# Designing a minibinder against a bacterial 2Fe-2S ferredoxin-type protein

An arginine on a helix of the target stands out at this site: the starting binder lays several side chains against it and meets its charge with a glutamate. The target is a bacterial 2Fe-2S ferredoxin-type domain-containing protein, and the binder is a 93-residue miniprotein. All structures and binding outcomes here are computed predictions, not measurements.

Target sequence: MRVEPLGIEVDAPRGETVMGAFESAGYFWPVGCARNGECTNCAMDVISGIGRLSGMGRYERQNLLRQRGPRSVEDPRLRLACQARVEGDAVVYKLGVRPL

Starting binder: SDFERLKRQAIRLLLGGEVEEALRLFIREFLKIVLKFKRRIRGLSKKEKREELKKFQRQKSRMVVDIRDDSGERRAAAEMEYRAQLLIERHLQ

Folding the sequences together gives this model.
Amino acid sequence: MRVEPLGIEVDAPRGETVMGAFESAGYFWPVGCARNGECTNCAMDVISGIGRLSGMGRYERQNLLRQRGPRSVEDPRLRLACQARVEGDAVVYKLGVRPL
Amino acid sequence: SDFERLKRQAIRLLLGGEVEEALRLFIREFLKIVLKFKRRIRGLSKKEKREELKKFQRQKSRMVVDIRDDSGERRAAAEMEYRAQLLIERHLQ
């Protein structure tokens, strides 16, 4: 699992959230809420490996719809890092990810 | 509204290829919006401020989605969102 633009690469165990995998590896992931997906500030772009992340569940979809509107849920590259779970290797884009 | 005006200005510049100018305009004008909002909520209760901040965050997020989709500049829109969130945290938190 890699995050751009910093090129940070971590081992991401299957079933962990993207944000959780980076945090366990010692990196800060920008959030503005209690990591429950309500504020959508953990949002990231998926550069590659969309099919190697868990499908968007109803909770993630509802929060994206509420906070960002219907256009946001129509974009398969826009995912909440606190909700999307790792199923294989992927590359994502998130500004503000940094070492702790 | 201030959000609609900023959105249209940012999109116009991005469509014209002026990415750096769009970023500078966005940061400058969004700061004005944040400070105006800060003054507007000054007299509210703690609960009312939290509710107003939720609405403000939603307006920001929706504006950024529109900038991304209507300009086609995903990376510029991501930078704008990142900078907007830093301004919110610096001035409203």

That arginine is target Arg68, not to be confused with the binder's own Arg68. Binder helix 3 runs past it and target Arg71, while helix 4 reaches target Asp45, Tyr93 and Leu95. Each variant is made from, and compared with, the best design so far, called the incumbent. All mutations are in the binder.

Variant 1. After Gln57→Met in helix 3 and Glu79→Pro in helix 4, predicted binding deteriorates sharply. In the incumbent, Gln57 only grazes target Asn41, and Glu79 rests against target Leu95. The variant cannot be placed reliably on the target. Proline lacks the amide hydrogen that a helix uses for backbone hydrogen bonding, making it the likelier culprit, but the mutations are not tested apart.

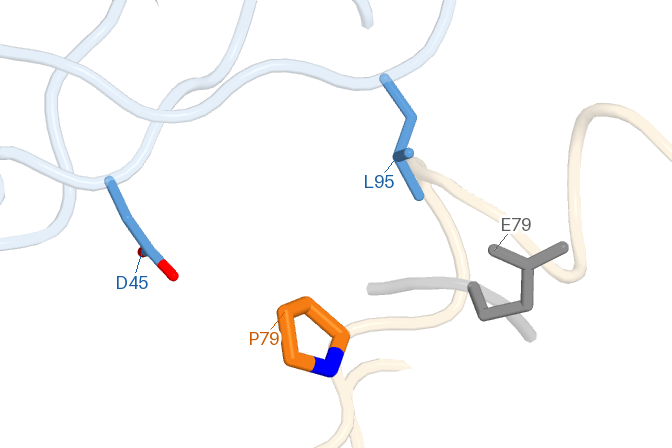
Glu79→Pro near target Asp45 and Leu95, overlaid on the earlier pose, with the old side chain gray, the new one orange and target residues blue. Each close-up shows one of several predicted models, with close polar atoms joined by dashes; the text follows the consensus of the predictions, so the two can differ.

Variant 2. With Arg68→Gln in helix 3 and Arg74→Lys in helix 4, the binder is expected to bind far worse. Binder Arg68 forms a salt bridge with target Asp75, and binder Arg74 with target Asp45 and Asp75. Without these arginines, no dependable complex emerges. Glutamine has no charge and lysine lacks arginine's broad guanidinium group, so either could weaken the hold on this acidic patch.

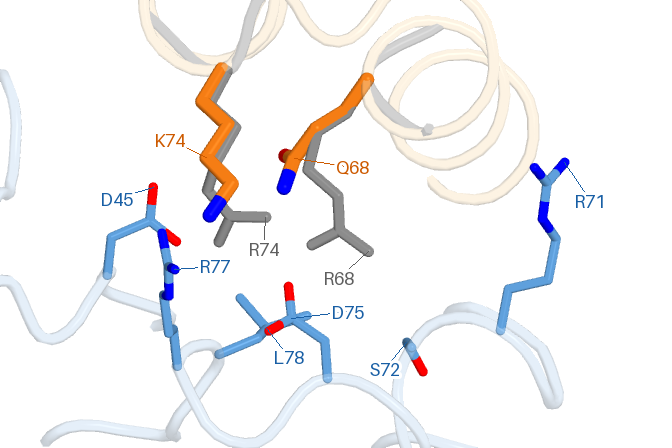
Arg68→Gln and Arg74→Lys, overlaid on the earlier pose, near target Asp45, Asp75 and Arg77.

Variant 3. The Asp69→Tyr variant, altered in helix 3, outperforms the incumbent in predicted binding and is carried forward. The aspartate forms a salt bridge with target Arg71, whereas tyrosine lies against both target Arg71 and Asp75. Binder Val65 gains contact with target Arg71 and Ser72, binder Arg68 reaches target Asp45, and binder Arg74 releases target Asp75. The benefit may come from better packing, or from removing a negative charge near target Asp75.

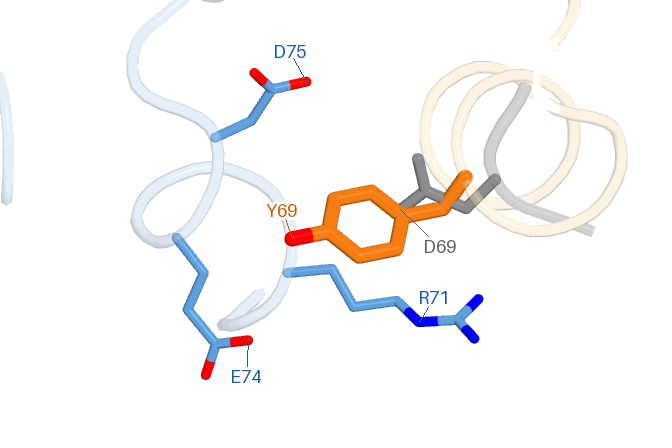
Asp69→Tyr with target Arg71, Glu74 and Asp75.

Variant 4. Asp70→Pro in helix 3 is predicted to hinder binding. The aspartate's salt bridge with target Arg71 disappears, and proline hardly reaches that residue. Binder Tyr69 also trades its packing against target Asp75 for a hydrogen bond to target Glu74. Both the lost charge pair and a strained backbone could contribute.

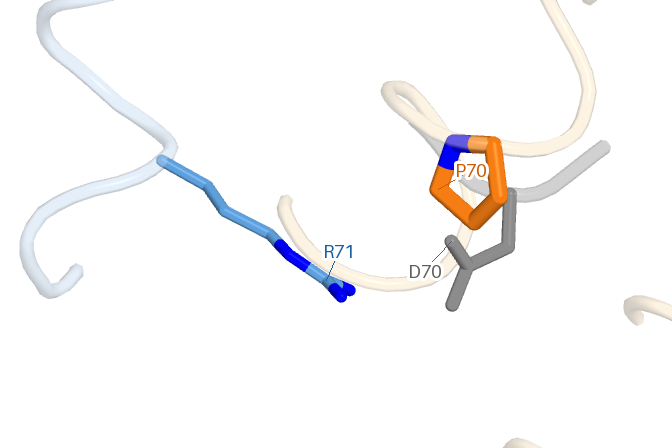
Asp70→Pro beside target Arg71.

Variant 5. Modelled binding improves after Ser61→Asn in helix 3 and Ala78→Ile in helix 4, and both are kept. Asn61 retains serine's contact with target Arg68 and adds a hydrogen bond to target Gln67. Alanine touches only target Tyr93, while the larger isoleucine also covers target Asp45 and Leu95, plausibly burying more nonpolar surface. The gain comes despite binder Lys60 losing target Asn41 and binder Val65 losing target Arg71 and Ser72. This variant alone cannot divide the credit.

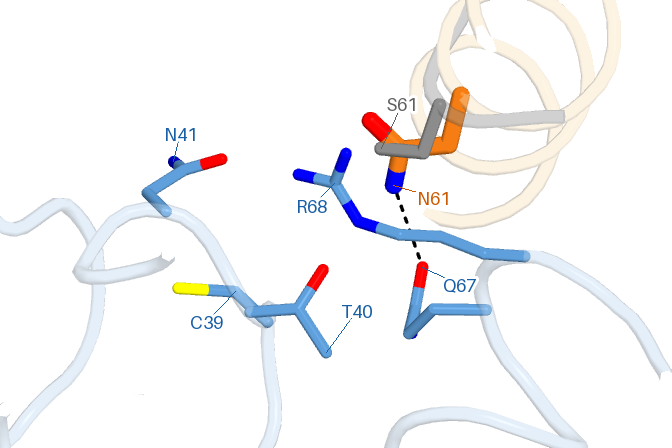
Ser61→Asn with target Cys39, Asn41, Gln67 and Arg68.

Variant 6. If Asp70→Pro and Glu79→Arg are made together, the binder is predicted to bind far worse. The original residues meet target Arg71 and Leu95, respectively, but the variant has no trustworthy placement. The proline is already unfavorable alone. Arginine may add to the damage by reversing a charge on helix 4.

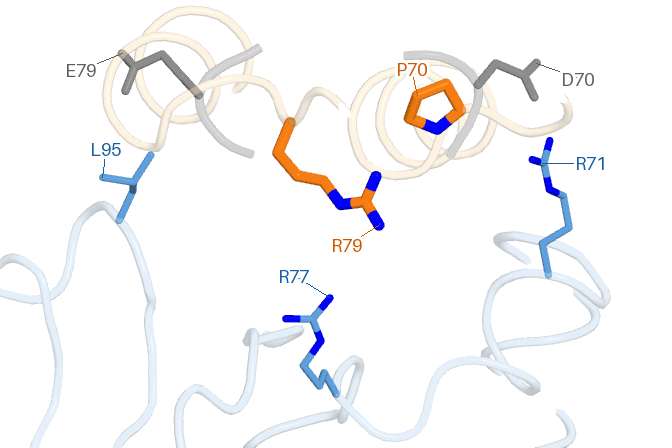
Asp70→Pro and Glu79→Arg, overlaid on the earlier pose, with target Arg71, Arg77 and Leu95.

Variant 7. The Val65→Pro variant underperforms the incumbent in computed binding. Valine sits against target Arg68, whereas proline makes no lasting contact. Binder Arg68 loses its salt bridges to target Asp45 and Asp75, although binder Lys60 regains target Asn41. Effects a turn away from the mutation suggest that proline distorts helix 3.

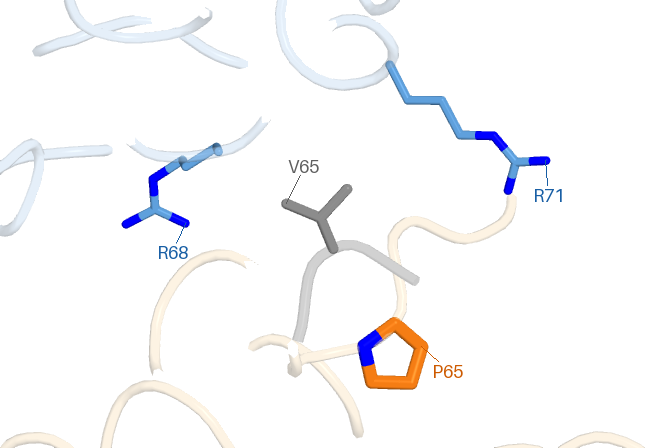
Val65→Pro with target Arg68 and Arg71.

Variant 8. Glu79→Asp is neutral for predicted binding, so the incumbent stays. Both side chains lean on target Leu95. Aspartate keeps the charge but is shorter by a methylene group, so this contact apparently does not need glutamate's full reach.

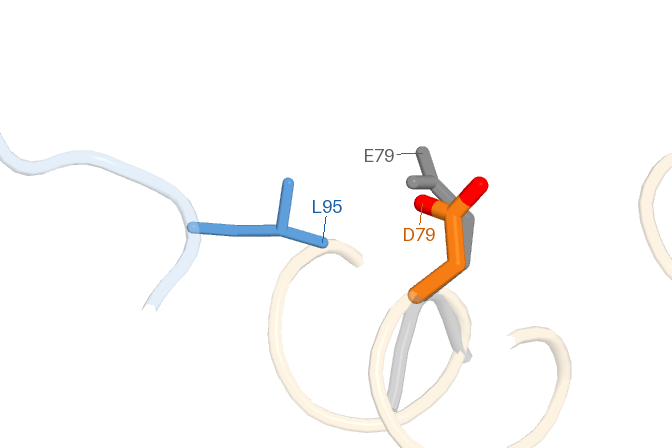
Glu79→Asp beside target Leu95.

Variant 9. After Val65→Ser, predicted binding improves, and this becomes the incumbent. Serine preserves valine's contact with target Arg68 and adds hydrogen bonds to that residue's backbone and to target Ser72. Binder Lys60 recovers its bond to target Asn41, and binder Tyr69 settles against target Ser72. A small polar residue seems to suit this spot, where the target offers polar groups that valine's side chain cannot satisfy.

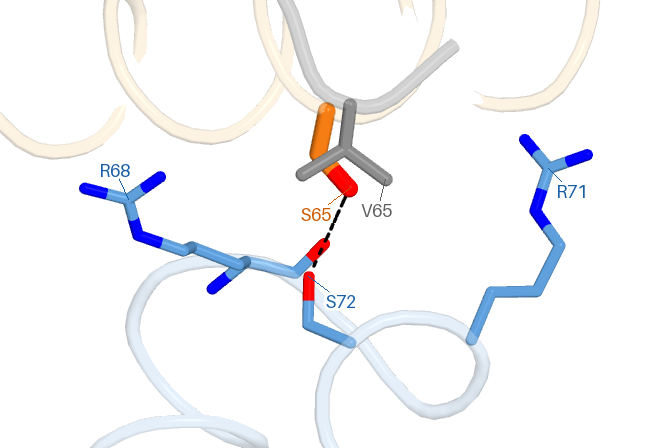
Val65→Ser with target Arg68, Arg71 and Ser72.

Variant 10. With Arg58→Ile in helix 3 and Tyr82→Gln in helix 4, the binder is expected to bind about equally well, and neither is kept. Binder Arg58 lies along target Gln67, while isoleucine only brushes target Arg66 and Gln67. Gln82 keeps tyrosine's contact with target Leu95 but not Gly96. Target Asp75 switches partners from binder Arg68 to Arg74. Neither replaced side chain looks essential, though opposing effects could cancel.

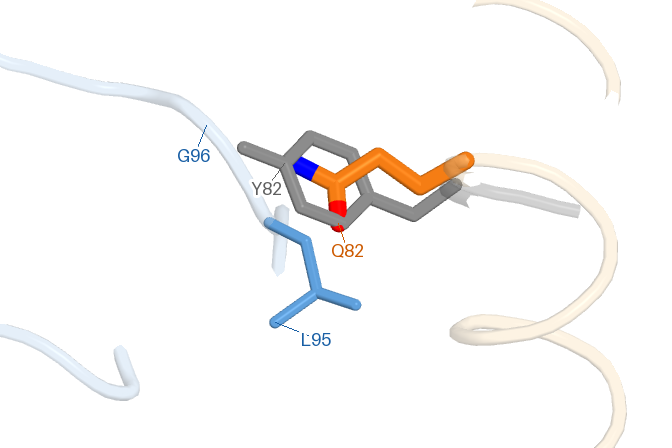
Tyr82→Gln with target Leu95 and Gly96.

Variant 11. The variant carrying Ser65→Asp and Tyr82→His roughly matches the incumbent in predicted binding and is set aside. Asp65 still touches target Arg68 and bonds to target Ser72, but loses the backbone hydrogen bond. His82 holds target Leu95 without Gly96. Binder Arg68 gives up its salt bridges and sits near the like-charged target Arg68, perhaps offset by binder Arg74 picking up target Asp75.

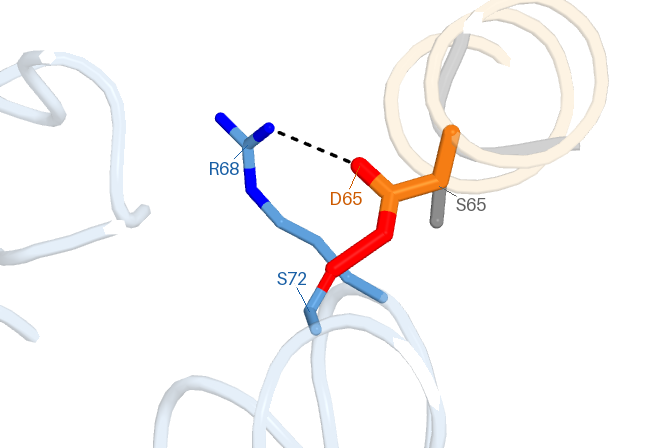
Ser65→Asp with target Arg68 and Ser72.

Variant 12. Arg62→Asn in helix 3 makes little difference to modelled binding, and arginine stays. The arginine lies against target Gln67 and Arg68 and hydrogen-bonds to the backbone of target Arg66 and Gln67. Asparagine leaves only a backbone-to-backbone bond with target Gln67. The contacts do not explain why this loss costs so little.

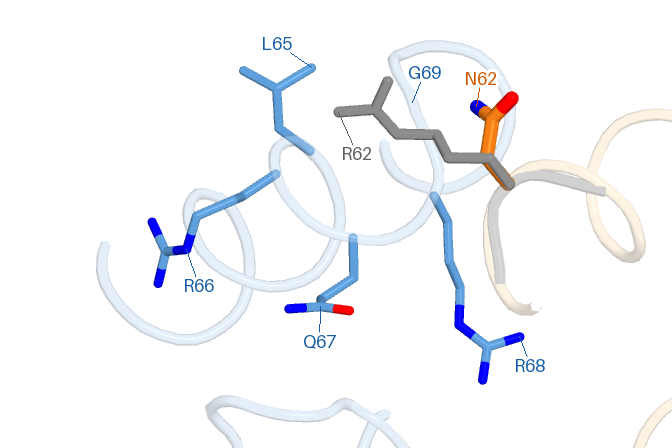
Arg62→Asn with target Arg66, Gln67 and Arg68.

Variant 13. Predicted binding remains comparable after Glu79→Leu, which is not adopted. Glu79 only skims target Leu95 in the current incumbent, and leucine makes fuller contact. However, binder Ile78 leaves target Asp45, and target Asp75 again passes from binder Arg68 to Arg74. A closer hydrophobic contact here brings no evident net reward.

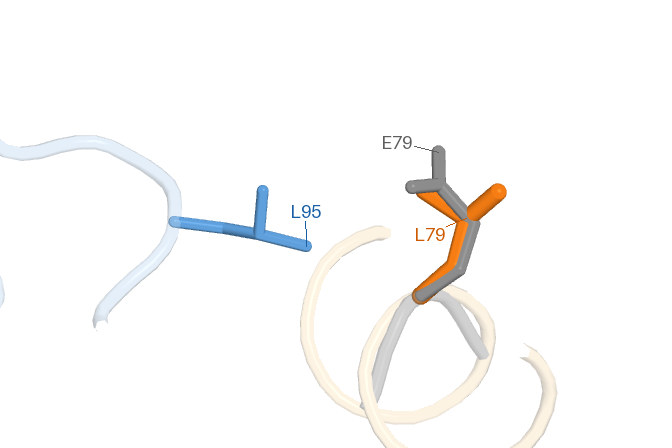
Glu79→Leu beside target Leu95.

Variant 14. If Asn61→Ser restores the starting residue, the binder is expected to bind about as well, so the incumbent stands. Asparagine now hydrogen-bonds to target Gln67 and the backbone of target Cys39, whereas serine only grazes them. Binder Arg68 also loses its salt bridge to target Asp75. Since the reversal is tolerated, Ile78 probably supplies the gain in variant 5, although Ser65 has changed the surroundings since then.

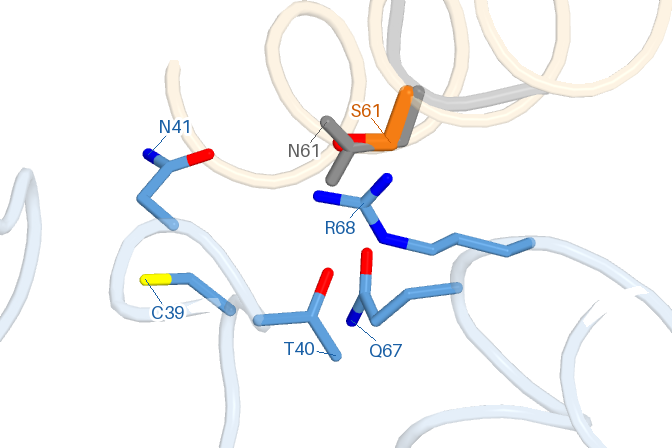
Asn61→Ser with target Cys39, Asn41, Gln67 and Arg68.

Variant 15. The variant with Ser65→Asp and Tyr69→Thr parallels the incumbent in computed binding and is not carried forward. Asp65 touches target Arg68 and Ser72 without serine's hydrogen bonds. Thr69 keeps target Arg71 but loses tyrosine's contacts with target Ser72 and Asp75. Binder Arg68 releases target Asp45, while binder Arg74 gains target Asp75. The earlier improvements may therefore owe more to polarity at position 65 and removal of the charge at 69 than to particular bonds or an aromatic ring.

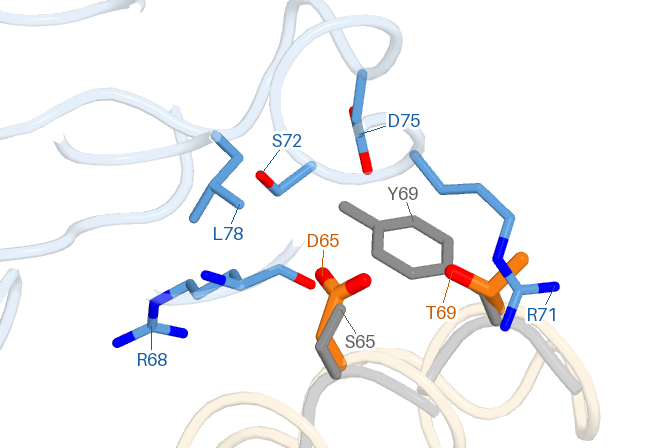
Ser65→Asp and Tyr69→Thr with target Arg68, Arg71, Ser72 and Asp75.

Variant 16. Together, Glu79→Trp and Tyr82→Leu are predicted to hinder binding. Both new residues press against target Leu95, but position 82 loses target Gly96, and binder Ile78 loses target Asp45. Each loss is tolerated in other variants, so neither alone explains the result. Tryptophan's bulk or leucine's shape may shift helix 4, but their effects cannot be separated.

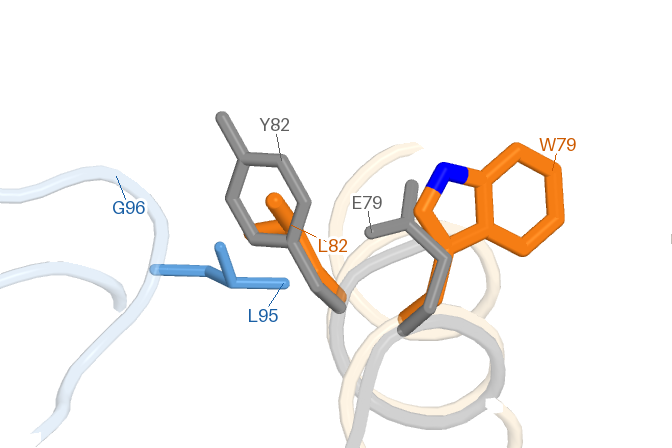
Glu79→Trp and Tyr82→Leu with target Leu95 and Gly96.

The best design overall is variant 9, which carries Ser61→Asn, Val65→Ser, Asp69→Tyr and Ala78→Ile. Its predicted binding is far better than the starting binder's, and its interface is modelled with confidence.

Final binder: SDFERLKRQAIRLLLGGEVEEALRLFIREFLKIVLKFKRRIRGLSKKEKREELKKFQRQKNRMVSDIRYDSGERRAAIEMEYRAQLLIERHLQ

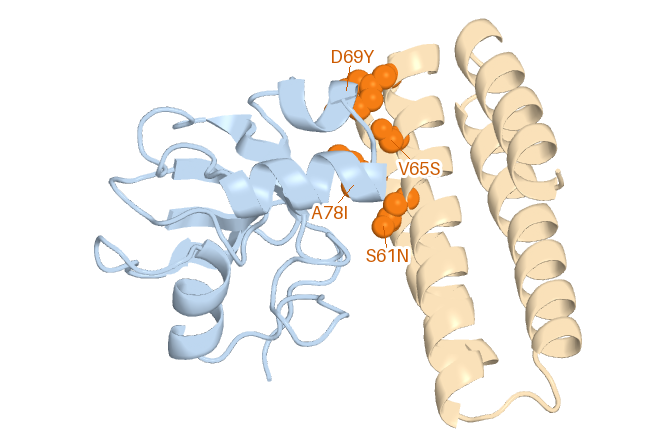
The whole final complex, with the target pale blue, the binder pale orange and side chains that differ from the start as orange spheres.

Against this target, the predictions favor an intact helix 3 with a small polar residue at binder position 65, facing target Arg68 and Ser72. Beside target Arg71, they favor an uncharged residue at 69, with tyrosine the best supported, while binder Asp66 and Asp70 supply salt bridges. On helix 4, they point to a larger hydrophobic residue such as isoleucine at 78, over target Tyr93 and Leu95. Binder Arg68 and Arg74 are best left facing target Asp45 and Asp75, although their individual pairings can shift. Binder Glu81 pairs with target Arg68 but, like Asp66, is never varied.

Binder positions 58, 61, 62, 79 and 82 accept some substitutions without predicted gain. The predictions disfavor proline in the interface helices, replacing binder Arg68 and Arg74 together, and combining tryptophan at 79 with leucine at 82.